# Designing a nanobody against a Thiothrix dioxygenase domain

The target is an intradiol ring-cleavage dioxygenase domain-containing protein from Thiothrix.

Target sequence: MLAFVQSAVDIWHCDANGVYSDVEDSSFNTVGKKFLRGYQVTDAEGKVTFTTIYPGWYPGRTVHIHVKVRVDTADGKAQEFTSQLYFDDAFTDEVYKLAPYNSREQSFLIKNRMICSF

Starting nanobody, numbered sequentially along its chain: EVQLQASGGGFVQPGGSLRLSCAASGATSNTLGMGWFRQAPGKEREFVSAIEVSGIERHYYADSVKGRFTISRDNSKNTVYLQMNSLRAEDTATYYCAWEKPRRGGGVKNYWGQGTQVTVSS

A model of the two together, with the target as the first chain:
Amino acid sequence: MLAFVQSAVDIWHCDANGVYSDVEDSSFNTVGKKFLRGYQVTDAEGKVTFTTIYPGWYPGRTVHIHVKVRVDTADGKAQEFTSQLYFDDAFTDEVYKLAPYNSREQSFLIKNRMICSF
Amino acid sequence: EVQLQASGGGFVQPGGSLRLSCAASGATSNTLGMGWFRQAPGKEREFVSAIEVSGIERHYYADSVKGRFTISRDNSKNTVYLQMNSLRAEDTATYYCAWEKPRRGGGVKNYWGQGTQVTVSS
């Protein structure tokens, strides 16, 4: 029997206007703001549940949520894994027709299909 | 119609710098964005940096170039620039500039330059 090991699952993503919290660049400064960043600890079934909004678009990336899984293993070593979750292009197209996602004209938007055809 | 001319590429040692220029001519009104992509041999073309012009101007960078590259523009010259510092071998590619304008009936129309070669090698 494997010992049960709880994991912390962190997510973060941009808001509907493509803006991340806790960043600074020449365009905007959200340092110290923490919106749309959070974590949950897995339950006994290894599941986490987040309530959040659909991420907005920004040039150069397909829409995504950042994910980090952190685990303290039984041998005392901390491990983490970082990845990204992607969305169905057709569903994203429908979401982006709605306010507030349609407040900006799309610019250099990358879709999952377009990654293969660039 | 927009025509783009990219320049400023060359050979440079690792740690060196280059500045790329992309001059636009023709119907440049109502520009939505301008940016840079690159393509190394045997690889897909990838996003480097862009300026989103509609609304409040915003600048974007691929993670691989953040902190090293800076995009800027000069509206009086219809020119976008890419200042590339701390260059690495992995930055070796053909760099293409792009401009975006609204398409009649919705969406965007992209215009591409011919590209300029950047080679980073010791």

All structures and binding effects described here are computed, and none has been measured.

## 1. What does p.Arg58Ser do in CDR2?

Prediction: The modelled interaction gets weaker, so the starting nanobody remains the template.

The binder's Arg58 hydrogen-bonds to the backbone of target Asn17 and rests against Ser27, despite the nearby positive charge of target Arg104. With serine, the model cannot place the binder reliably. Arginine's reach may outweigh the repulsion.

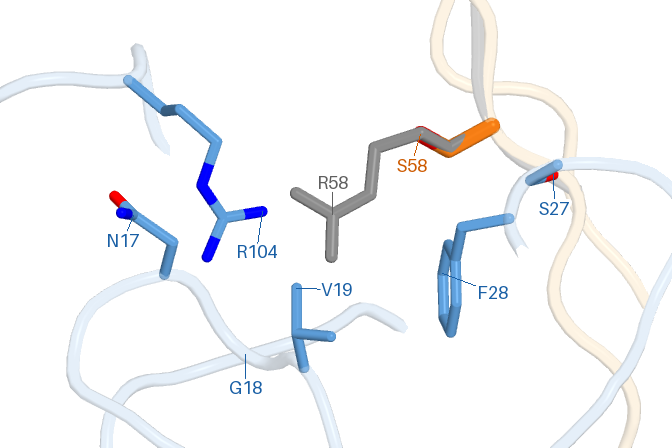
The p.Arg58Ser variant overlaid on the template's pose near target Asn17, Ser27 and Arg104, with the old side chain gray, the new one orange and target residues blue. In every panel, a dashed line is a polar contact in that particular model; a bond that most other predictions lack is treated as absent in the text.

## 2. How do p.Gly33Ser, p.Ala50Gly and p.Glu100Asn fare together?

Prediction: This variant is less likely to bind, by the model, and is dropped.

The binder's Gly33 (CDR1), Ala50 (CDR2) and Glu100 (CDR3) all border target Phe108, with Glu100 hydrogen-bonding to its backbone and to Ser107. No dependable pose emerges, and the cost cannot be assigned to any one substitution.

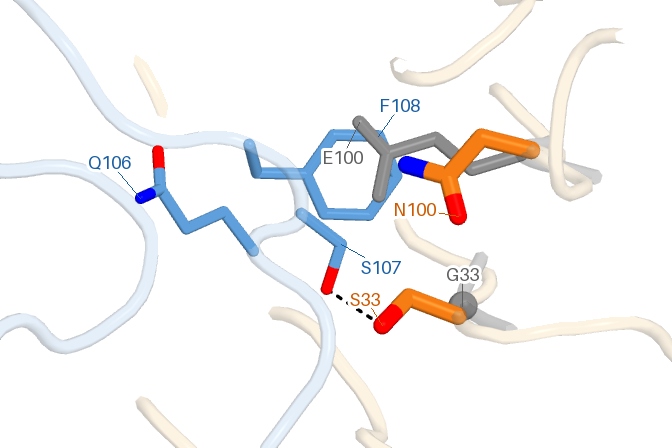
The p.Glu100Asn and p.Gly33Ser substitutions beside target Ser107 and Phe108.

## 3. What comes of p.Leu32Asn with p.Ser54Lys?

Prediction: The modelled interface improves, and this variant becomes the template.

In CDR1, Leu32 lies against target Glu105, whereas Asn32 hydrogen-bonds to the backbone of Gln106. In CDR2, Lys54 packs against that glutamate, which serine only grazed. Polar and positive side chains plausibly suit this acidic spot, even though the binder's Glu100 loses its hydrogen bond to target Ser107.

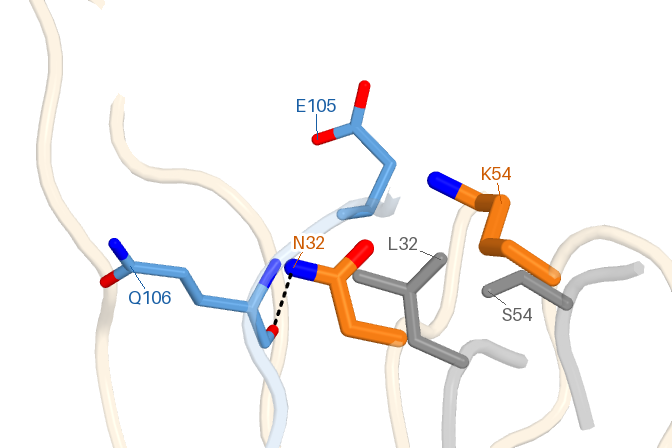
The p.Leu32Asn and p.Ser54Lys substitutions near target Glu105 and Gln106.

## 4. What follows from p.Ser29Asp, p.Met34Leu and p.Asn110Ser?

Prediction: The modelled interaction gets stronger, and all three are carried forward.

In CDR1, position 29 makes no lasting contact either way, and position 34 still only brushes target Phe108. In CDR3, Ser110 gives up asparagine's faint contact with that residue. The benefit may be indirect: the binder's Lys54 now forms a salt bridge with target Glu105, while its Glu100 stops packing against Ser107.

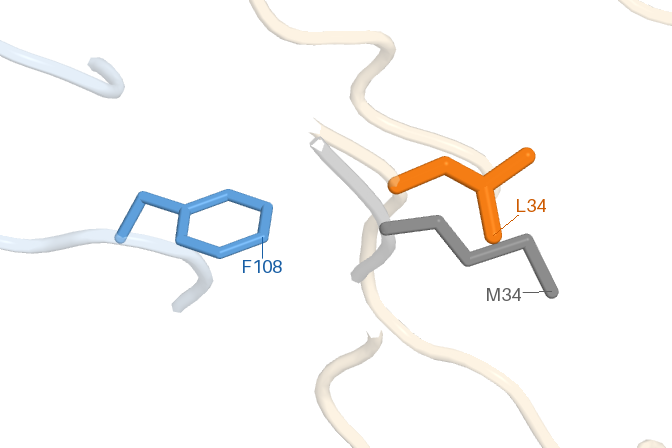
The p.Met34Leu substitution beside target Phe108.

## 5. How does CDR2 respond to p.Glu52Ile and p.Arg58Ser?

Prediction: The modelled interface deteriorates sharply, and the template stays.

The binder's Glu52 forms a salt bridge with target Arg104, while Arg58 reaches the Asn17 backbone and Phe28. Isoleucine cannot pair with a charge, and serine is far shorter than arginine. The model finds no reliable pose, perhaps because both anchors go at once.

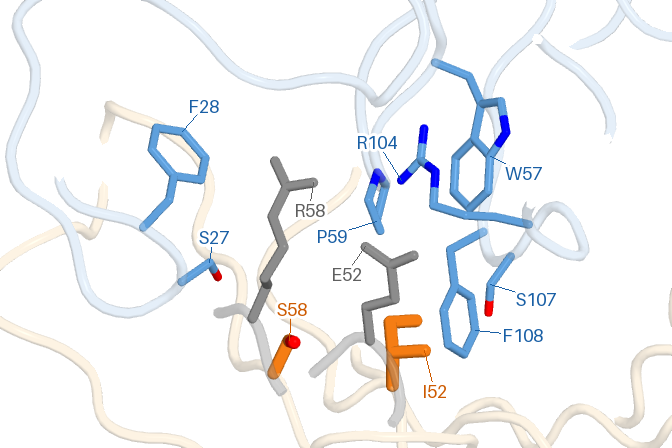
The p.Glu52Ile and p.Arg58Ser substitutions near target Phe28, Trp57 and Arg104.

## 6. What about p.Gly35Ala, p.Glu52Leu and p.Arg58Ser?

Prediction: By the model, this variant is much less likely to bind, so it is set aside.

Ala35 in CDR1 packs against target Phe108 and Leu52 against Trp57 and Pro59, but Ser58 scarcely reaches Ser27. The binder loses its salt bridges to Arg104 and Glu105 and its hydrogen bonds to Asn17 and Gln106. New hydrophobic contacts and a restored bond from Glu100 to target Ser107 apparently cannot compensate.

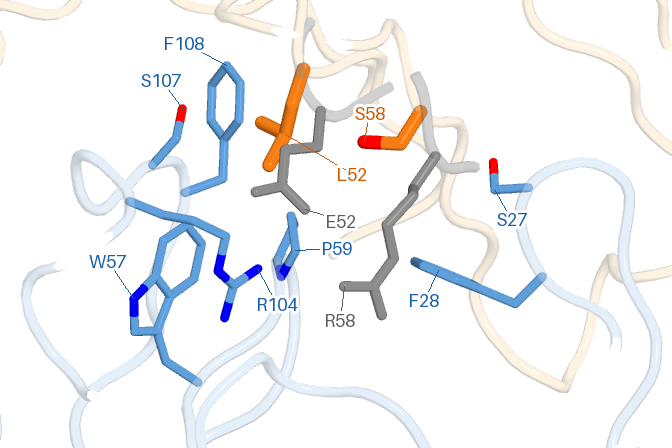
The p.Glu52Leu and p.Arg58Ser substitutions near target Ser27, Trp57, Pro59 and Arg104.

## 7. What does p.Arg58Asn do alone?

Prediction: The modelled interaction gets much weaker, and the template keeps its arginine.

Asn58 still touches target Phe28 and removes the repulsion with Arg104. However, the hydrogen bond to the Asn17 backbone disappears, as does the bridge from binder Lys54 to target Glu105. As with serine, a shorter polar side chain seems a poor stand-in.

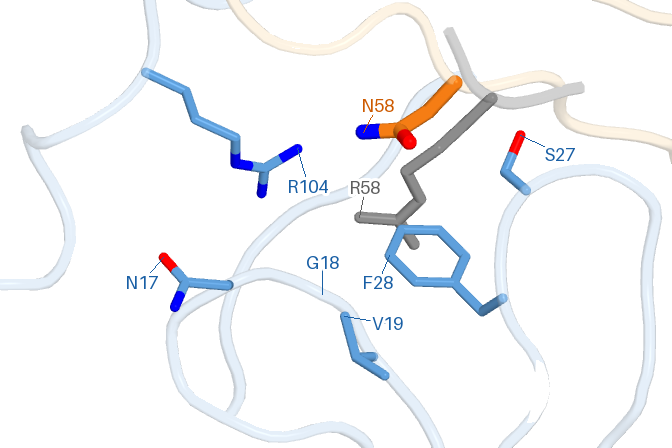
The p.Arg58Asn substitution near target Asn17, Phe28 and Arg104.

## 8. How does CDR3 take p.Ala98Leu and p.Glu100Asp?

Prediction: The modelled interface deteriorates badly, and neither is kept.

Both positions still pack against target Phe108, but the shorter Asp100 hydrogen-bonds to Ser107 instead of the Phe108 backbone. The binder gains contacts from Asn32 to Ser107 and from Phe37 to Ile110, while losing its bridge to Glu105. A bulkier leucine and a shorter acid may shift how Phe108 is seated.

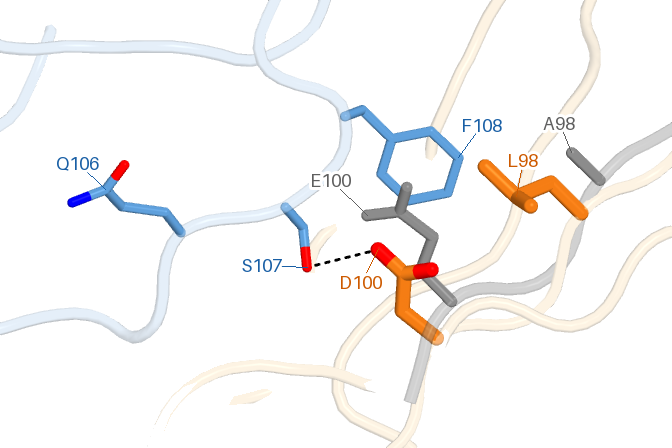
The p.Ala98Leu and p.Glu100Asp substitutions beside target Ser107 and Phe108.

## 9. What happens with p.Gly35Tyr and p.Glu52Pro?

Prediction: Binding becomes far less likely, by the model, and the template stands.

Tyrosine puts a large ring where the binder's glycine just grazes target Phe108. Proline removes the acid that pairs with target Arg104 and constrains the CDR2 backbone. Either could explain why the model settles on no convincing pose.

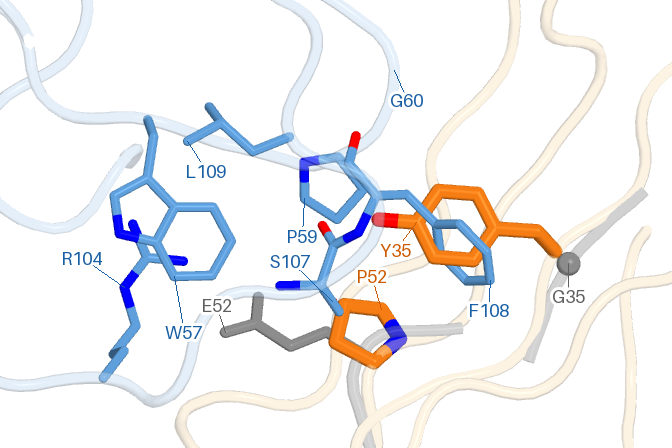
The p.Gly35Tyr and p.Glu52Pro variant overlaid on the template's pose near target Arg104 and Phe108.

## 10. What does p.Leu34Tyr do in CDR1?

Prediction: The modelled interaction gets weaker, so leucine stays.

Like leucine, Tyr34 hardly meets target Phe108. Elsewhere, the binder's Ala50 and Glu52 gain contact with Pro59 and its His59 bonds to Ser26, but the Gln106 hydrogen bond and Glu105 salt bridge vanish. Position 34 probably acts by shaping the binder around it.

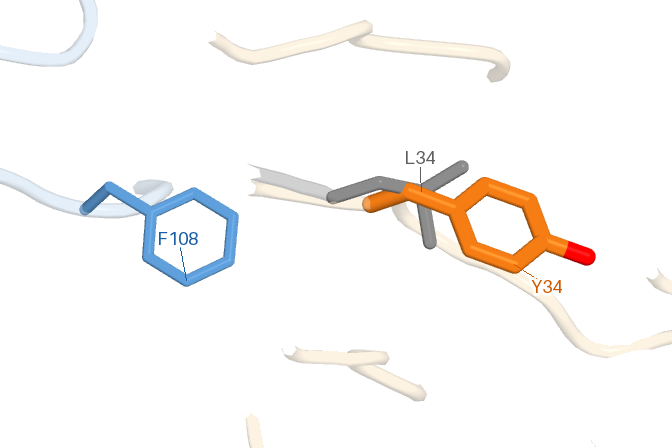
The p.Leu34Tyr substitution beside target Phe108.

## 11. What is the effect of p.Asn32Leu, p.Lys54Phe and p.Ile56Tyr?

Prediction: The modelled interface deteriorates, and the variant is discarded.

Leu32 packs against target Glu105, Phe54 against Ser103 and Arg104, and Tyr56 in CDR2 against Ser27. New hydrogen bonds form elsewhere, to Ser26, Glu105 and Ser107. Yet the binder loses Asn32's bond to Gln106 and Lys54's salt bridge, suggesting that this patch prefers polar partners.

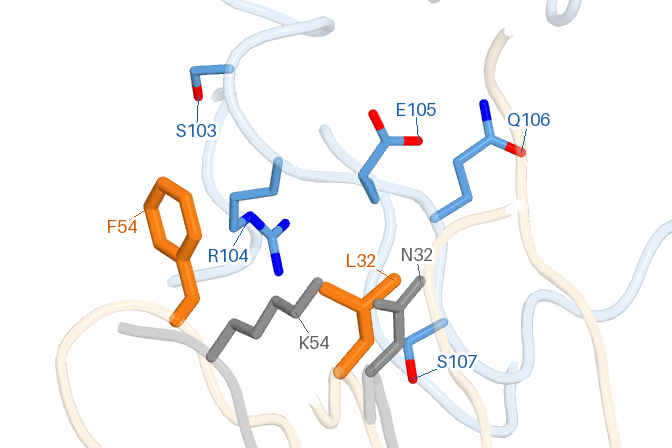
The p.Asn32Leu and p.Lys54Phe substitutions along target Ser103 to Ser107.

## 12. What does p.Lys54Leu do alone?

Prediction: The modelled interaction gets much weaker, and lysine is retained.

Leu54 still lies against target Glu105 but cannot form a salt bridge. Extra packing from the binder's Asn32 and Glu100 does not make up the loss. This lone substitution suggests that lysine's charge matters beside the glutamate.

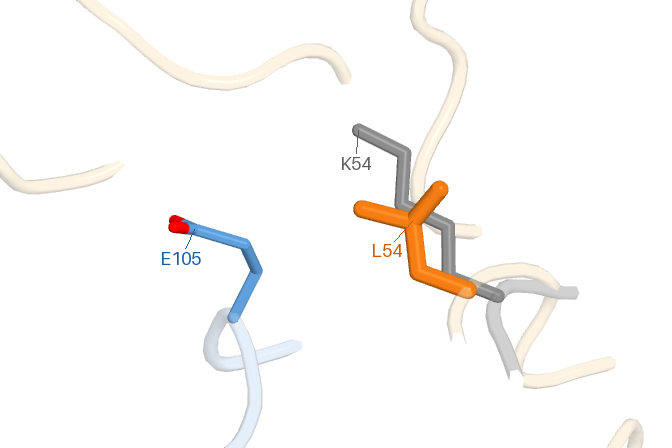
The p.Lys54Leu substitution beside target Glu105.

## 13. What does p.Ile56Pro do in CDR2?

Prediction: The variant is more likely to bind, by the model, and becomes the template.

Ile56 only skims target Ser27, and Pro56 has no consistent contact. The binder's Tyr60 gains packing against target Phe28, so proline may hold the loop in a useful shape. Lys54 stays against target Glu105 but loses the salt bridge, which is evidently not essential in every design.

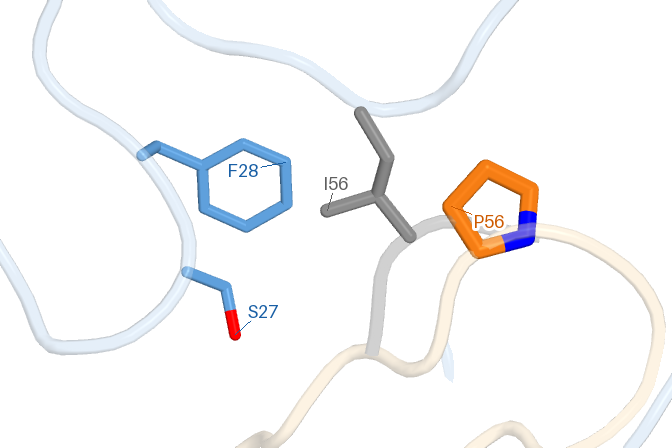
The p.Ile56Pro substitution near target Ser27 and Phe28.

## 14. How do p.Asn32Gln, p.Gly35Arg and p.Glu52Asp fare?

Prediction: The modelled interface deteriorates severely, leaving the template as it is.

Glutamine lengthens the side chain that bonds to target Gln106, aspartate shortens the one that pairs with Arg104, and arginine brings bulk and charge beside Phe108. With no trustworthy pose, these possible causes cannot be separated.

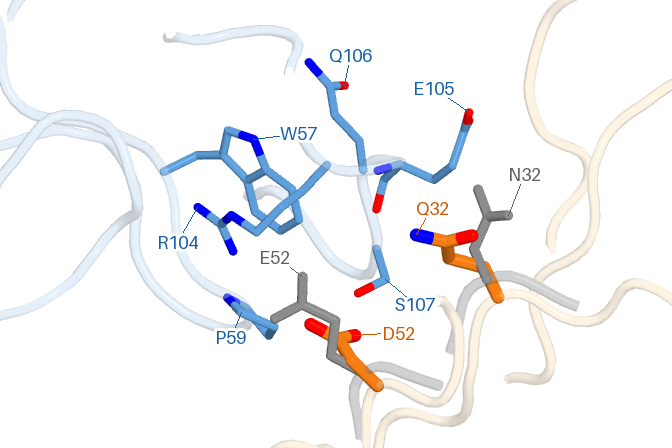
The p.Glu52Asp and p.Asn32Gln variant overlaid on the template's pose near target Arg104 and Gln106.

## 15. What comes of p.Asn32Leu with p.Leu34Met?

Prediction: The modelled interaction gets weaker, and neither is adopted.

Both restore starting residues in CDR1. Leu32 trades the hydrogen bond to target Gln106 for packing against Glu105, while position 34 remains barely in touch with Phe108. The binder's Glu52 gains packing on Arg104, but its Lys54 leaves Glu105. Losing polar partners along this loop may explain the decline.

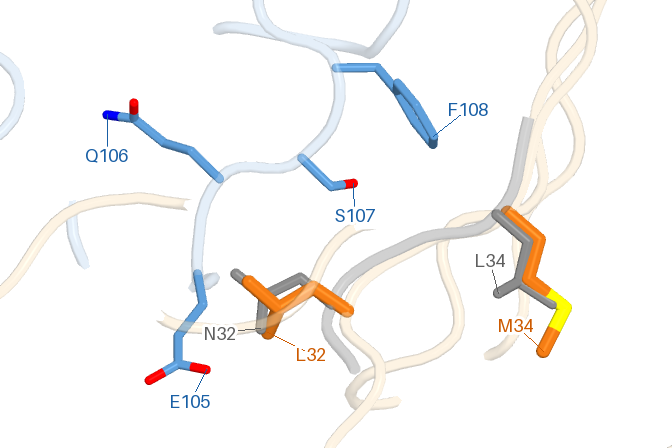
The p.Asn32Leu and p.Leu34Met substitutions near target Glu105, Gln106 and Phe108.

## 16. What follows from p.Asn32Arg, p.Glu100Gln and p.Val108Asn?

Prediction: The modelled interaction is about unchanged, so the template is kept.

Arg32 gives up the bond to target Gln106 and forms a salt bridge with Glu105. In CDR3, the binder's Asn108 hydrogen-bonds to the Gln106 backbone, where valine only packed against that residue. Gln100 loses contact with target Ser107 but keeps the bond to the Phe108 backbone, hinting that length matters more than charge here.

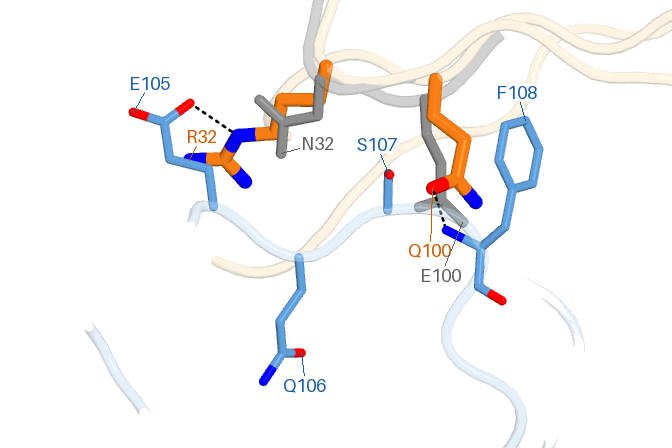
The p.Glu100Gln and p.Asn32Arg substitutions near target Glu105, Gln106 and Phe108.

## 17. What happens with p.Ala50Met and p.Ala98Gly?

Prediction: By the model, this variant is much less likely to bind, and it is dropped.

Both binder alanines sit against target Phe108. Met50 extends to Pro59 as well, while Gly98 nearly loses touch. The binder's Phe47 and Trp112 gain contact with Phe108, but its Lys54 leaves Glu105 and its Tyr60 leaves Phe28. Reshaping this pocket seems to disturb the wider fit.

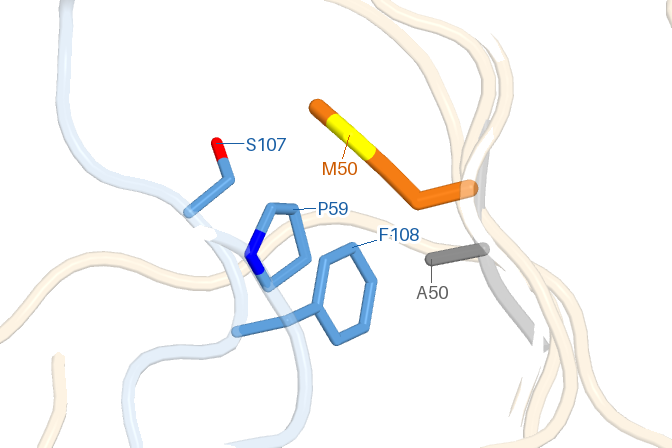
The p.Ala50Met substitution near target Pro59 and Phe108.

## 18. What about p.Gly35Pro, p.Lys54Arg and p.Val108Glu?

Prediction: The modelled interaction gets far weaker, and the template holds.

Proline restricts the binder's backbone near target Phe108, arginine keeps a positive charge by Glu105, and glutamate replaces the valine lying against Gln106. The model yields no reliable placement, so the cause is unresolved, though every variant that replaces Gly35 does poorly.

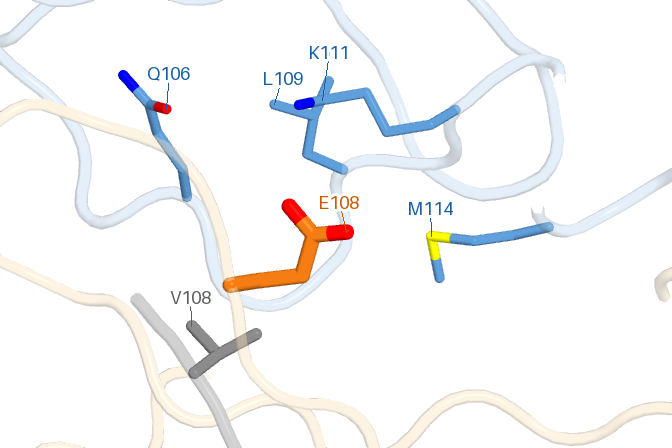
The p.Val108Glu substitution near target Gln106, Leu109 and Lys111.

## 19. How do p.Gly33Ile and p.Glu100Asp fare?

Prediction: The modelled interface deteriorates greatly, and neither is carried forward.

Ile33 presses against target Ser107 and Phe108, and Asp100 keeps the bond to the Phe108 backbone. Despite new contacts with Gly18, Ser26 and Glu105, the binder loses the links from Asn32 to Gln106, Glu52 to Arg104 and Lys54 to Glu105. Added bulk at position 33 may displace that stretch of the target.

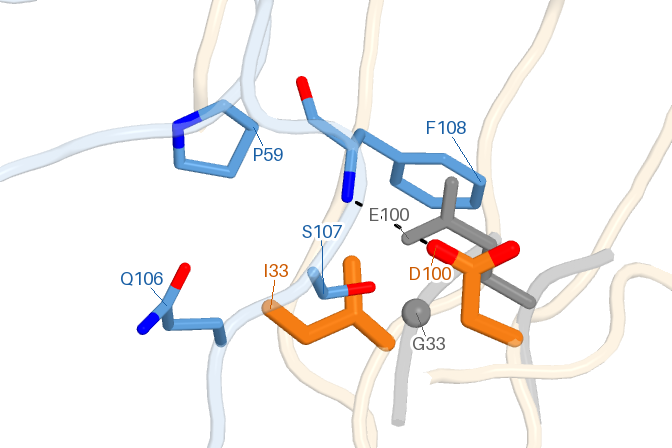
The p.Gly33Ile and p.Glu100Asp substitutions beside target Ser107 and Phe108.

## What does this target want from a binder?

The best design is variant 13, carrying p.Ser29Asp, p.Leu32Asn, p.Met34Leu, p.Ser54Lys, p.Ile56Pro and p.Asn110Ser. It is predicted to bind much better than the start, with moderate confidence in the interface.

Final sequence: EVQLQASGGGFVQPGGSLRLSCAASGATDNTNGLGWFRQAPGKEREFVSAIEVKGPERHYYADSVKGRFTISRDNSKNTVYLQMNSLRAEDTATYYCAWEKPRRGGGVKSYWGQGTQVTVSS

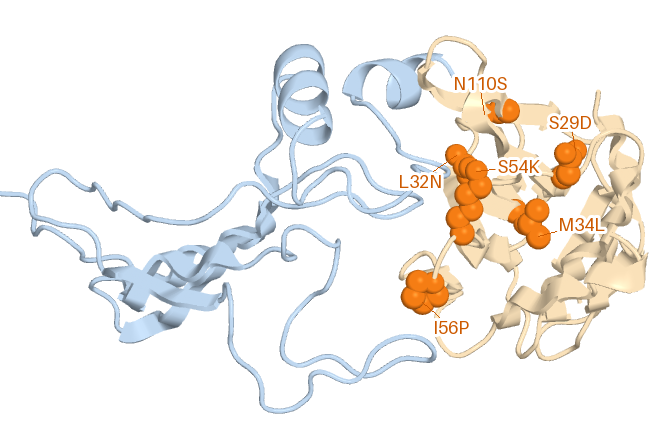
The final complex, with the target pale blue, the binder pale orange and the side chains that differ from the start as orange spheres.

Around target Phe108, the predictions favor small binder residues: alanine at 50 and 98, and glycine at 33 and 35. Position 100 seems to need the reach of glutamate or glutamine. These preferences all come from combined substitutions, so each is tentative.

Along target Arg104 to Gln106, they favor complementary polar groups: Glu52 for Arg104, Lys54 beside Glu105, and Asn32 for the Gln106 backbone, with binder Val108 packing nearby. In CDR2, they also favor Pro56 and the long Arg58, which in the final design rests on target Phe28.

The binder's remaining contacts are never varied. Its Phe37 meets target Phe108 and Ile110, Arg45 meets Phe118, and Phe47 meets Pro59 and Gly60. Its His59 makes a backbone hydrogen bond to target Ser27, and Tyr60 lies against Phe28, Tyr58 and Pro59.

The predictions argue against shortening binder residues 58 or 100, putting hydrophobic side chains at 32, 52 or 54, or adding bulk at 34 or around target Phe108.